Target, the UPF0102 protein Csac_2148 of Caldicellulosiruptor saccharolyticus: MNKRELGNSGEEKAVEFLKKMGYEILHRNFRCKLGEVDIIAKEGNTIVFVEVKTRRSLKFGYPSEAITMTKQRHLKRVAEYFVQRQKAKNCMYRFDVVEVYMNVKNEVLDINLIKNAF

Starting binder, a 71-residue minibinder: MIDRARSLAVADRYWAERWGSRYEVEERLDAYARLPPGGPLALEVTYRYDGRAVRIYVNEAGEVADVRESQ

A model of the two together, with the target as the first chain:
């Protein structure tokens, strides 16, 4: 499985996991001229912008995810764009990260949700 | 760094001491959370019971740092 296919598989598993955690999935692979967001979801009254990271190794400590400052700025701009277009003005928002760990057989070994990642 | 198993054990003991004699856990879920955004890491452990929920936050030192109740 190439990197593109691994990423797509990881996003599918993240969606399944987020639904189990009580998230409502609003959009997948949202794009605008300011950037992209893997998943836009809702937890209660909070709009959640989710970045999915797919890994094949178990040797890393948990939680290990760092999002670059450049990526963080792009995600924040996309979030502000998205939220301004919402009907309700009192919607809060946040940024979460989902780490999906898969083995060489593409079996999910673990999934970590990090709320308020940045 | 969070030791997930140790932090779950801390949260379980905290819940048992305060609610465990009166209620049975219907569902337990956990996630990491940074509080405030980008800040220190905590393990958020959610206990659902009797139509209610309690979220117990265990910090990196293995201490209960916050507790949030909801209906």
């Amino acid at each position: 499985m190439n990197k593109r296919e691994l990423g797509n598989s990881g996003e599918e598993k993240a969606v399944e996991f987020l639904k189990k955690m009580g998230y409502e999935i609003l959009h997948r692979n949202f794009r605008c001229k300011l950037g992209e967001v893997d998943i836009i979801a809702k937890e209660g009254n909070t709009i959640v912008f989710v970045e999915v990271k797919t890994r094949r190794s178990l040797k890393f400590g948990y939680p290990s995810e760092a999002i670059t400052m450049t990526k963080q700025r792009h995600l924040k701009r996309v979030a502000e764009y998205f939220v301004q277009r919402q009907k309700a003005k009192n919607c809060m928002y946040r940024f979460d990260v989902v780490e999906v760990y898969m083995n060489v057989k593409n079996e999910v070994l673990d999934i970590n949700l990090i709320k308020n990642a940045f | 760094m969070i030791d997930r198993a140790r932090s779950l054990a801390v949260a379980d003991r905290y819940w048992a001491e305060r609610w465990g004699s009166r209620y049975e856990v219907e569902e337990r879920l956990d996630a990491y959370a940074r509080l405030p955004p980008g800040g220190p890491l905590a393990l958020e452990v959610t206990y659902r019971y009797d139509g209610r929920a309690v979220r117990i936050y265990v910090n990196e030192a293995g201490e209960v740092a916050d507790v949030r109740e909801s209906q």

The site centers on a target strand running from D110 to K115. Around it lie the loop residues F60 to P63 and N116 to F118, and the helical residues K20 and M21. The binder's first strand pairs with the target strand, forming backbone hydrogen bonds from Y32 and R34.

All structures and outcomes here come from computation, and none from measurement. Each round mutates the working design, the best so far, and is compared with it.

## Round 1

Problem: What do M1E, L29I, A31G and L35D do together?

Solution: The prediction is about level, so the starting binder stays. The variant sits differently: binder residue 1 moves from target G61 to K76, while residues 29 and 31 leave target M21 and L113. This says little about what the original site tolerates.

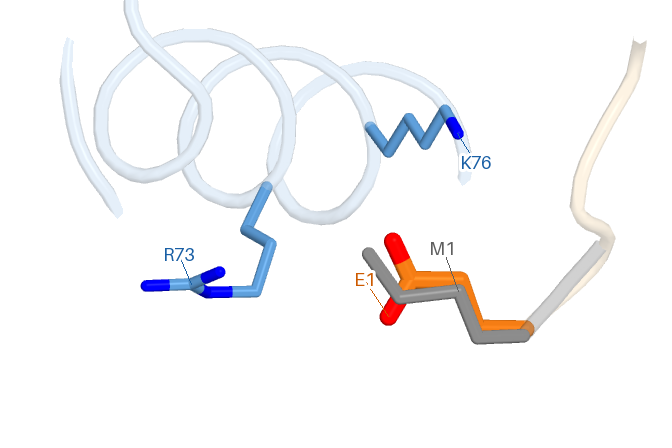
M1E near target R73 and K76, with the old binder overlaid on the new pose (old side chain gray, new orange, target residues blue). The close-ups each come from a single predicted structure, whose polar contacts are dashed; a bond that most other predictions lack is treated as absent in the text.

## Round 2

Problem: How does the binder fare with Y32F, L41R and E44Q?

Solution: It is far less likely to bind, by the model, and has no reliable placement. Binder Y32 and L41 originally lie against target P63, and E44 forms a salt bridge with target K115. Removing a hydroxyl, charging a nonpolar contact or neutralizing the acid could each contribute.

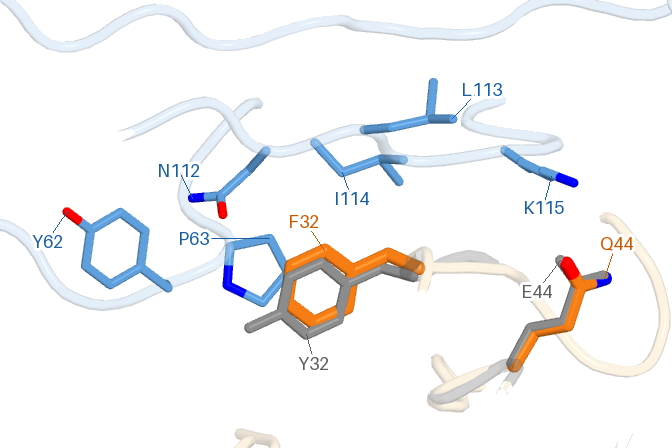
Y32F and E44Q overlaid on the earlier pose, with target Y62, P63 and N112 to K115.

## Round 3

Problem: What follows from D30N, A31I, L41M and E44A?

Solution: The predicted effect is strongly negative, and the binder's position becomes uncertain. Isoleucine adds bulk where binder A31 meets target L113, and alanine cannot form the salt bridge to target K115. Neither can be singled out from the group.

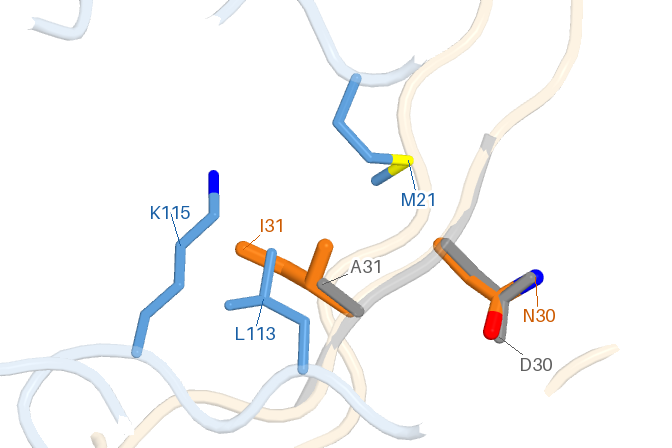
A31I and D30N on the earlier pose, beside target M21, L113 and K115.

## Round 4

Problem: What does A31F do alone?

Solution: It comes out far behind in the prediction, with no dependable pose. Alanine's methyl group rests on target L113, and a phenyl ring probably needs more room than the paired strands allow.

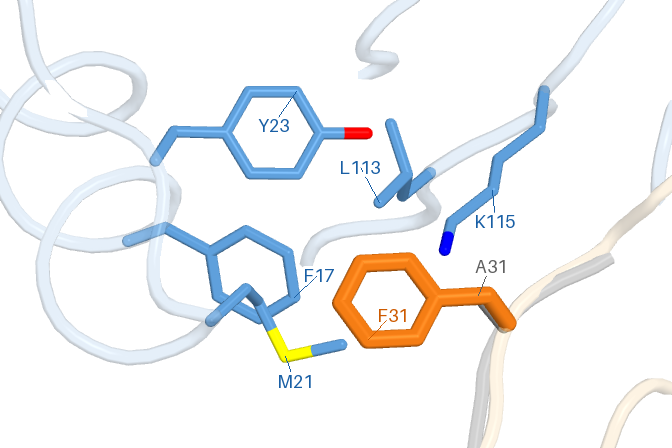
A31F on the earlier pose, amid target F17, M21, Y23, L113 and K115.

## Round 5

Problem: What happens with L29K, A31S, P37G and L41D?

Solution: By the model, binding becomes much less likely, and no clear arrangement emerges. The original residues touch target M21, L113, N116 and P63, respectively. Replacing their nonpolar side chains with polar groups or flexible glycine may weaken the packing broadly.

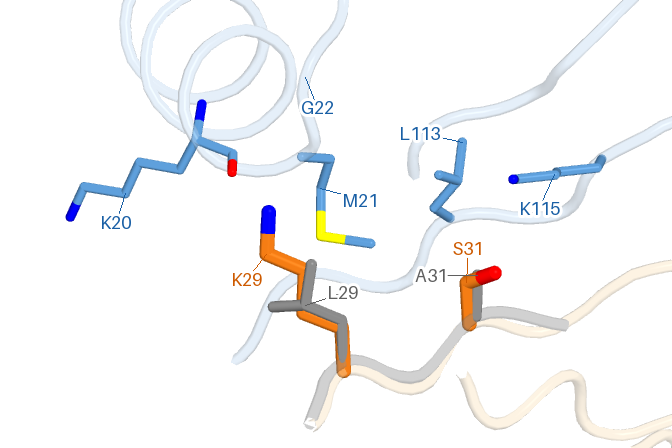
A31S and L29K on the earlier pose, with target K20 to G22, L113 and K115.

## Round 6

Problem: What is the effect of E44Q by itself?

Solution: The predicted effect is sharply negative, leaving the pose unresolved. Glutamine keeps roughly the shape of glutamate but lacks its charge, which suggests that the salt bridge from the binder's second strand to target K115 matters.

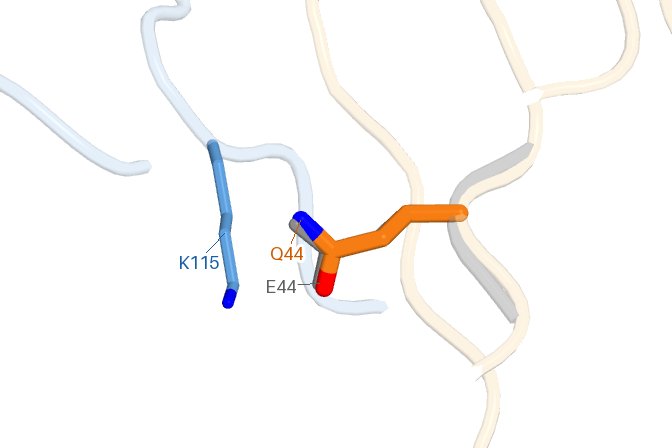
E44Q on the earlier pose, next to target K115.

## Round 7

Problem: How does A33V compare?

Solution: It comes out ahead in the prediction and becomes the working design. Binder A33 only grazes target K115, whereas valine packs against it. Valine suits strands, and its extra carbons plausibly meet the nonpolar stem of the lysine.

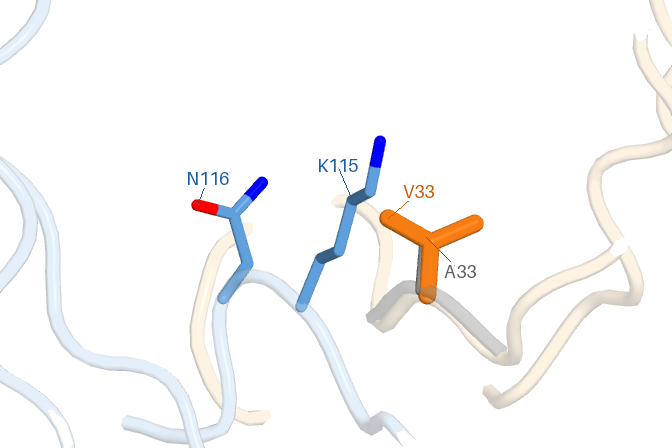
A33V with target K115 and N116.

## Round 8

Problem: What comes of M1Q, E24P, G39E and V64T?

Solution: The predicted effect is positive, and all four are kept. Binder residue 1 lies against target Y62 before and after, and the other three make no lasting target contact.

Elsewhere, binder I2 gains packing on target Y62, A31 reaches target K115, and R34 hydrogen bonds to the backbone of target A117. Binder G38 loses its backbone bond to target N116. The benefit may be indirect and belongs to the set as a whole.

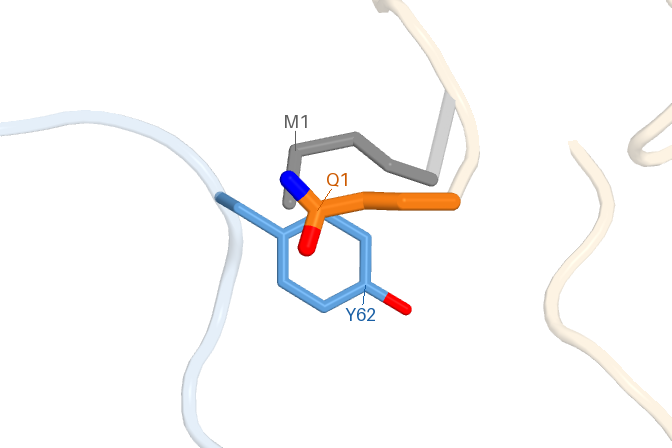
M1Q beside target Y62.

## Round 9

Problem: What does R52Q change?

Solution: The prediction is essentially unchanged, and the mutation is not kept. Neither side chain at this position in the binder's third strand engages the target. Binder R34 loses its bond to target A117, apparently at little cost.

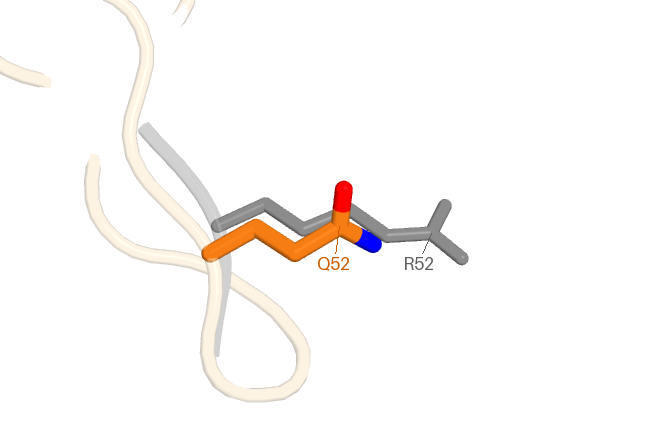
R52Q, with no target residue near enough to draw.

## Round 10

Problem: How do D30Y, A42L and Y49F fare?

Solution: This variant is more likely to bind, by the model, and becomes the working design. Binder D30 merely brushes target M21, while tyrosine also brushes D110 and I111. Binder residues 42 and 49 make no sustained target contact.

Binder R4 gains a hydrogen bond to target N112, while I2 and L41 stop packing on target Y62. These shifts do not clearly explain the improvement.

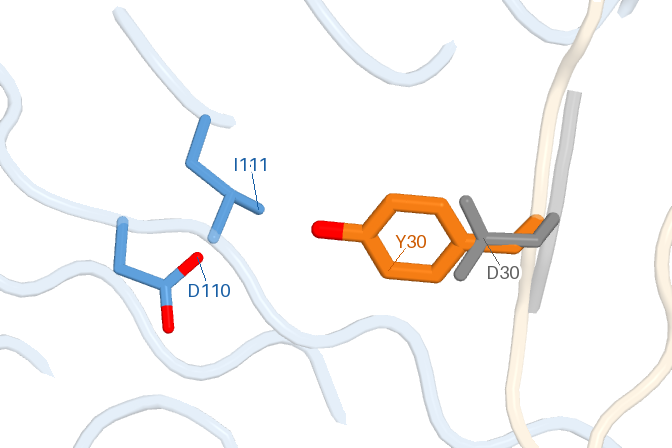
D30Y near target D110 and I111.

## Round 11

Problem: What results from R4N, L29K and L41A?

Solution: The variant falls far behind in the prediction and cannot be placed with confidence. From the binder's first helix, R4 packs on target G61, forms a salt bridge with D110 and hydrogen bonds to N112. Asparagine is shorter and neutral, but the leucine contacts with target M21 and P63 also change, so the cause is unclear.

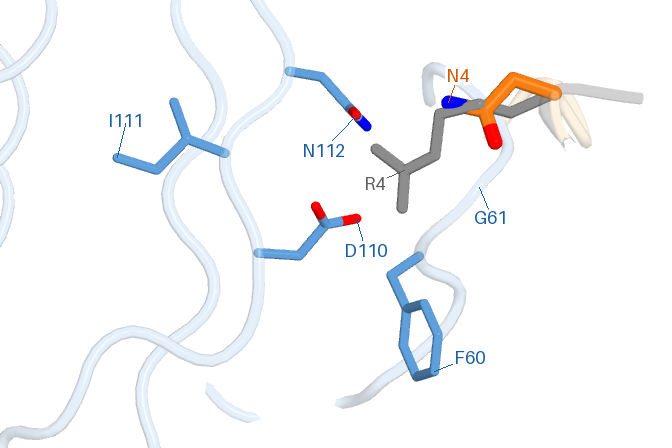
R4N on the earlier pose, with target F60, G61 and D110 to N112.

## Round 12

Problem: What does R34N do?

Solution: It makes binding far less likely, by the model, with no trustworthy pose. Binder R34 bonds through its backbone to target K115 and N116, and both packs on and hydrogen bonds to A117. Asparagine has less reach and favors strands less, and either could unsettle this end of the pairing.

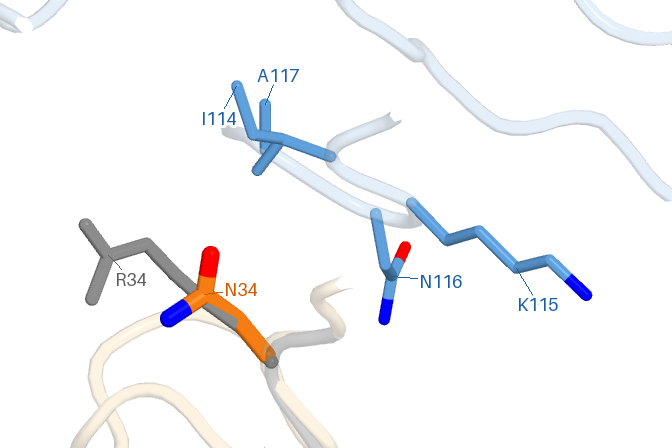
R34N on the earlier pose, alongside target I114 to A117.

## Round 13

Problem: What happens with A31Q?

Solution: The predicted effect is strongly negative. Glutamine still packs on target L113 and K115, but binder E44 loses its salt bridge, and binder Y32 loses the hydrogen bond it makes to target G61 in the working design. New contacts from binder D3, R4 and R34 do not compensate. The longer side chain seems to shift the interface.

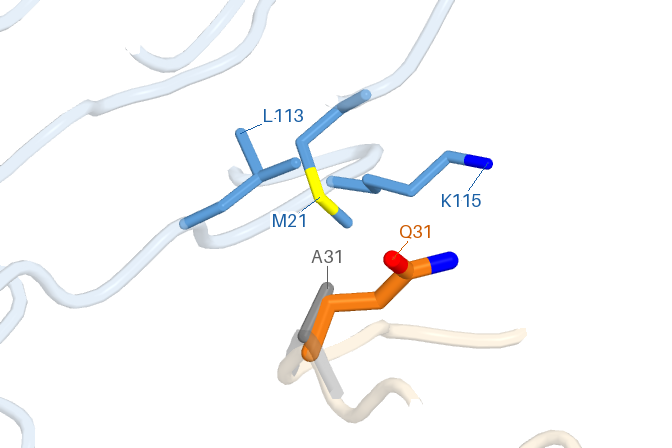
A31Q with target M21, L113 and K115.

## Round 14

Problem: How does Y32L perform?

Solution: It lands well behind in the prediction. Leucine keeps the backbone pairing and the contact with target I114, and picks up target Y62. It gives up packing on target P63 and N112 and the hydrogen bond to the G61 backbone, while binder R34 loses its bond to target A117. Tyrosine's ring and hydroxyl probably bridge the target's strand and loop better.

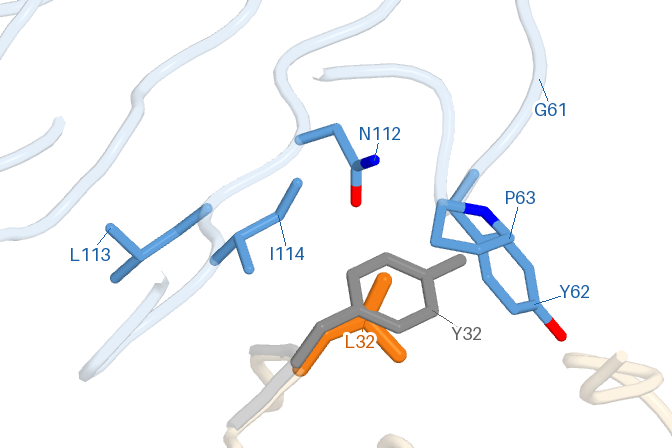
Y32L among target G61 to P63 and N112 to I114.

## Round 15

Problem: What do R4E, V33L and P37Y bring?

Solution: Binding is much less likely, by the model, and the placement is uncertain. R4E would put an acid near acidic target D110, where repulsion is plausible. The other mutations enlarge the residues touching target K115 (V33) and N116 and F118 (P37), so they may share the cost.

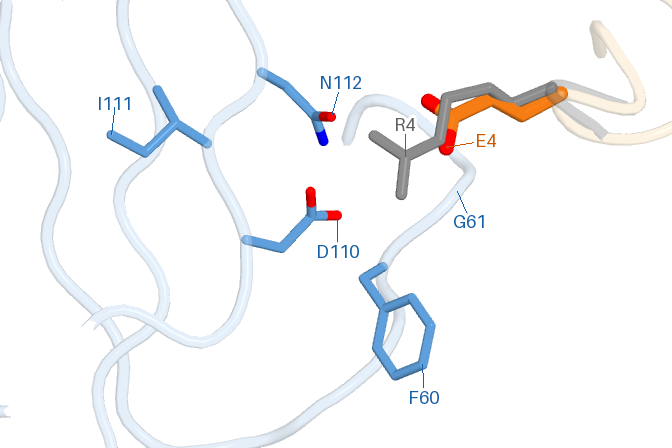
R4E on the earlier pose, with target F60, G61 and D110 to N112.

## Round 16

Problem: What is the outcome of I2V, L29W and Y32F?

Solution: The predicted effect is heavily negative, although most contacts survive. Binder residue 2 remains marginal, and W29 still meets target M21. F32 keeps tyrosine's packing and backbone pairing but has no hydroxyl for target G61. That loss may matter, as may tryptophan's bulk.

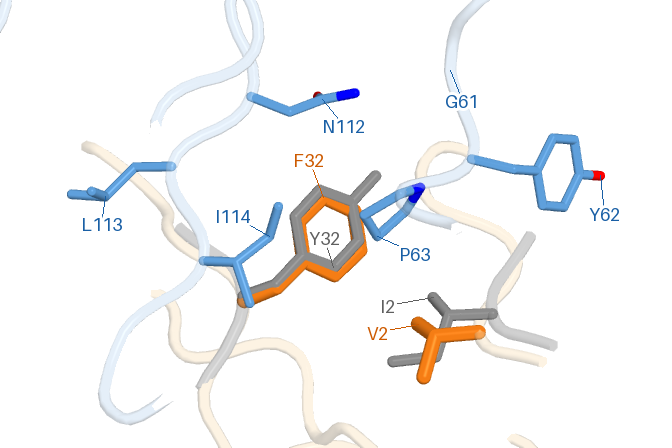
Y32F and I2V, with target G61 to P63 and N112 to I114.

## Round 17

Problem: How do I2M, A31F and V33L compare?

Solution: Together they trail far behind in the prediction. Binder M2 only skims target Y62, while F31 and L33 keep their predecessors' partners. However, binder L29 leaves target M21, and E44 loses its salt bridge. Crowding around target K115 is a plausible cause, consistent with the lone mutations at position 31.

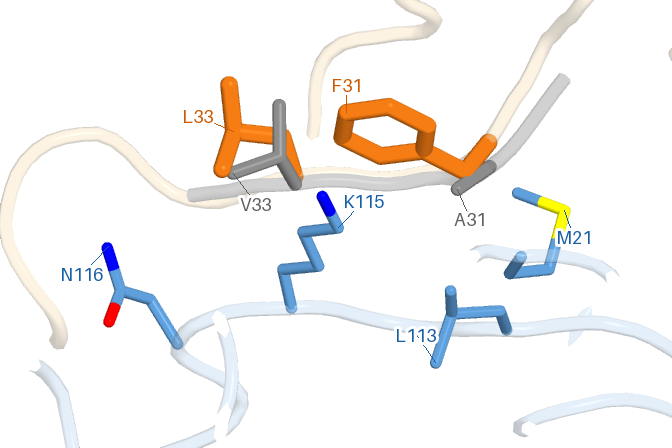
A31F and V33L near target M21, L113, K115 and N116.

## What the target wants

The best design overall comes from round 10: QIDRARSLAVADRYWAERWGSRYPVEERLYAYVRLPPGEPLLLEVTYRFDGRAVRIYVNEAGETADVRESQ

It carries M1Q, E24P, D30Y, A33V, G39E, A42L, Y49F and V64T. It comes out far ahead of the starting binder in the prediction, with a confidently modelled interface.

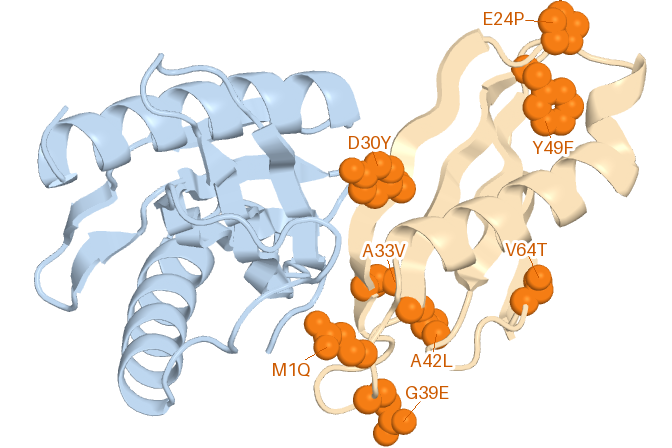
The final complex, target pale blue and binder pale orange, with side chains that differ from the start as orange spheres.

The predictions favor a binder strand paired with target L113 to K115, with closely fitted side chains. On the binder, they prefer small alanine at 31, tyrosine at 32 to span the target's strand and loop, valine at 33 against target K115, and long arginine at 34 beside target A117. Negatively charged E44 completes the hold on target K115.

Support is weaker for binder R4 near target D110, L29 on target M21, P37 on target N116 and F118, and L41 on target P63, because these change only in combinations. The predictions most clearly disfavor bulk at binder position 31, leucine at 32, asparagine at 34 and loss of the charge at 44.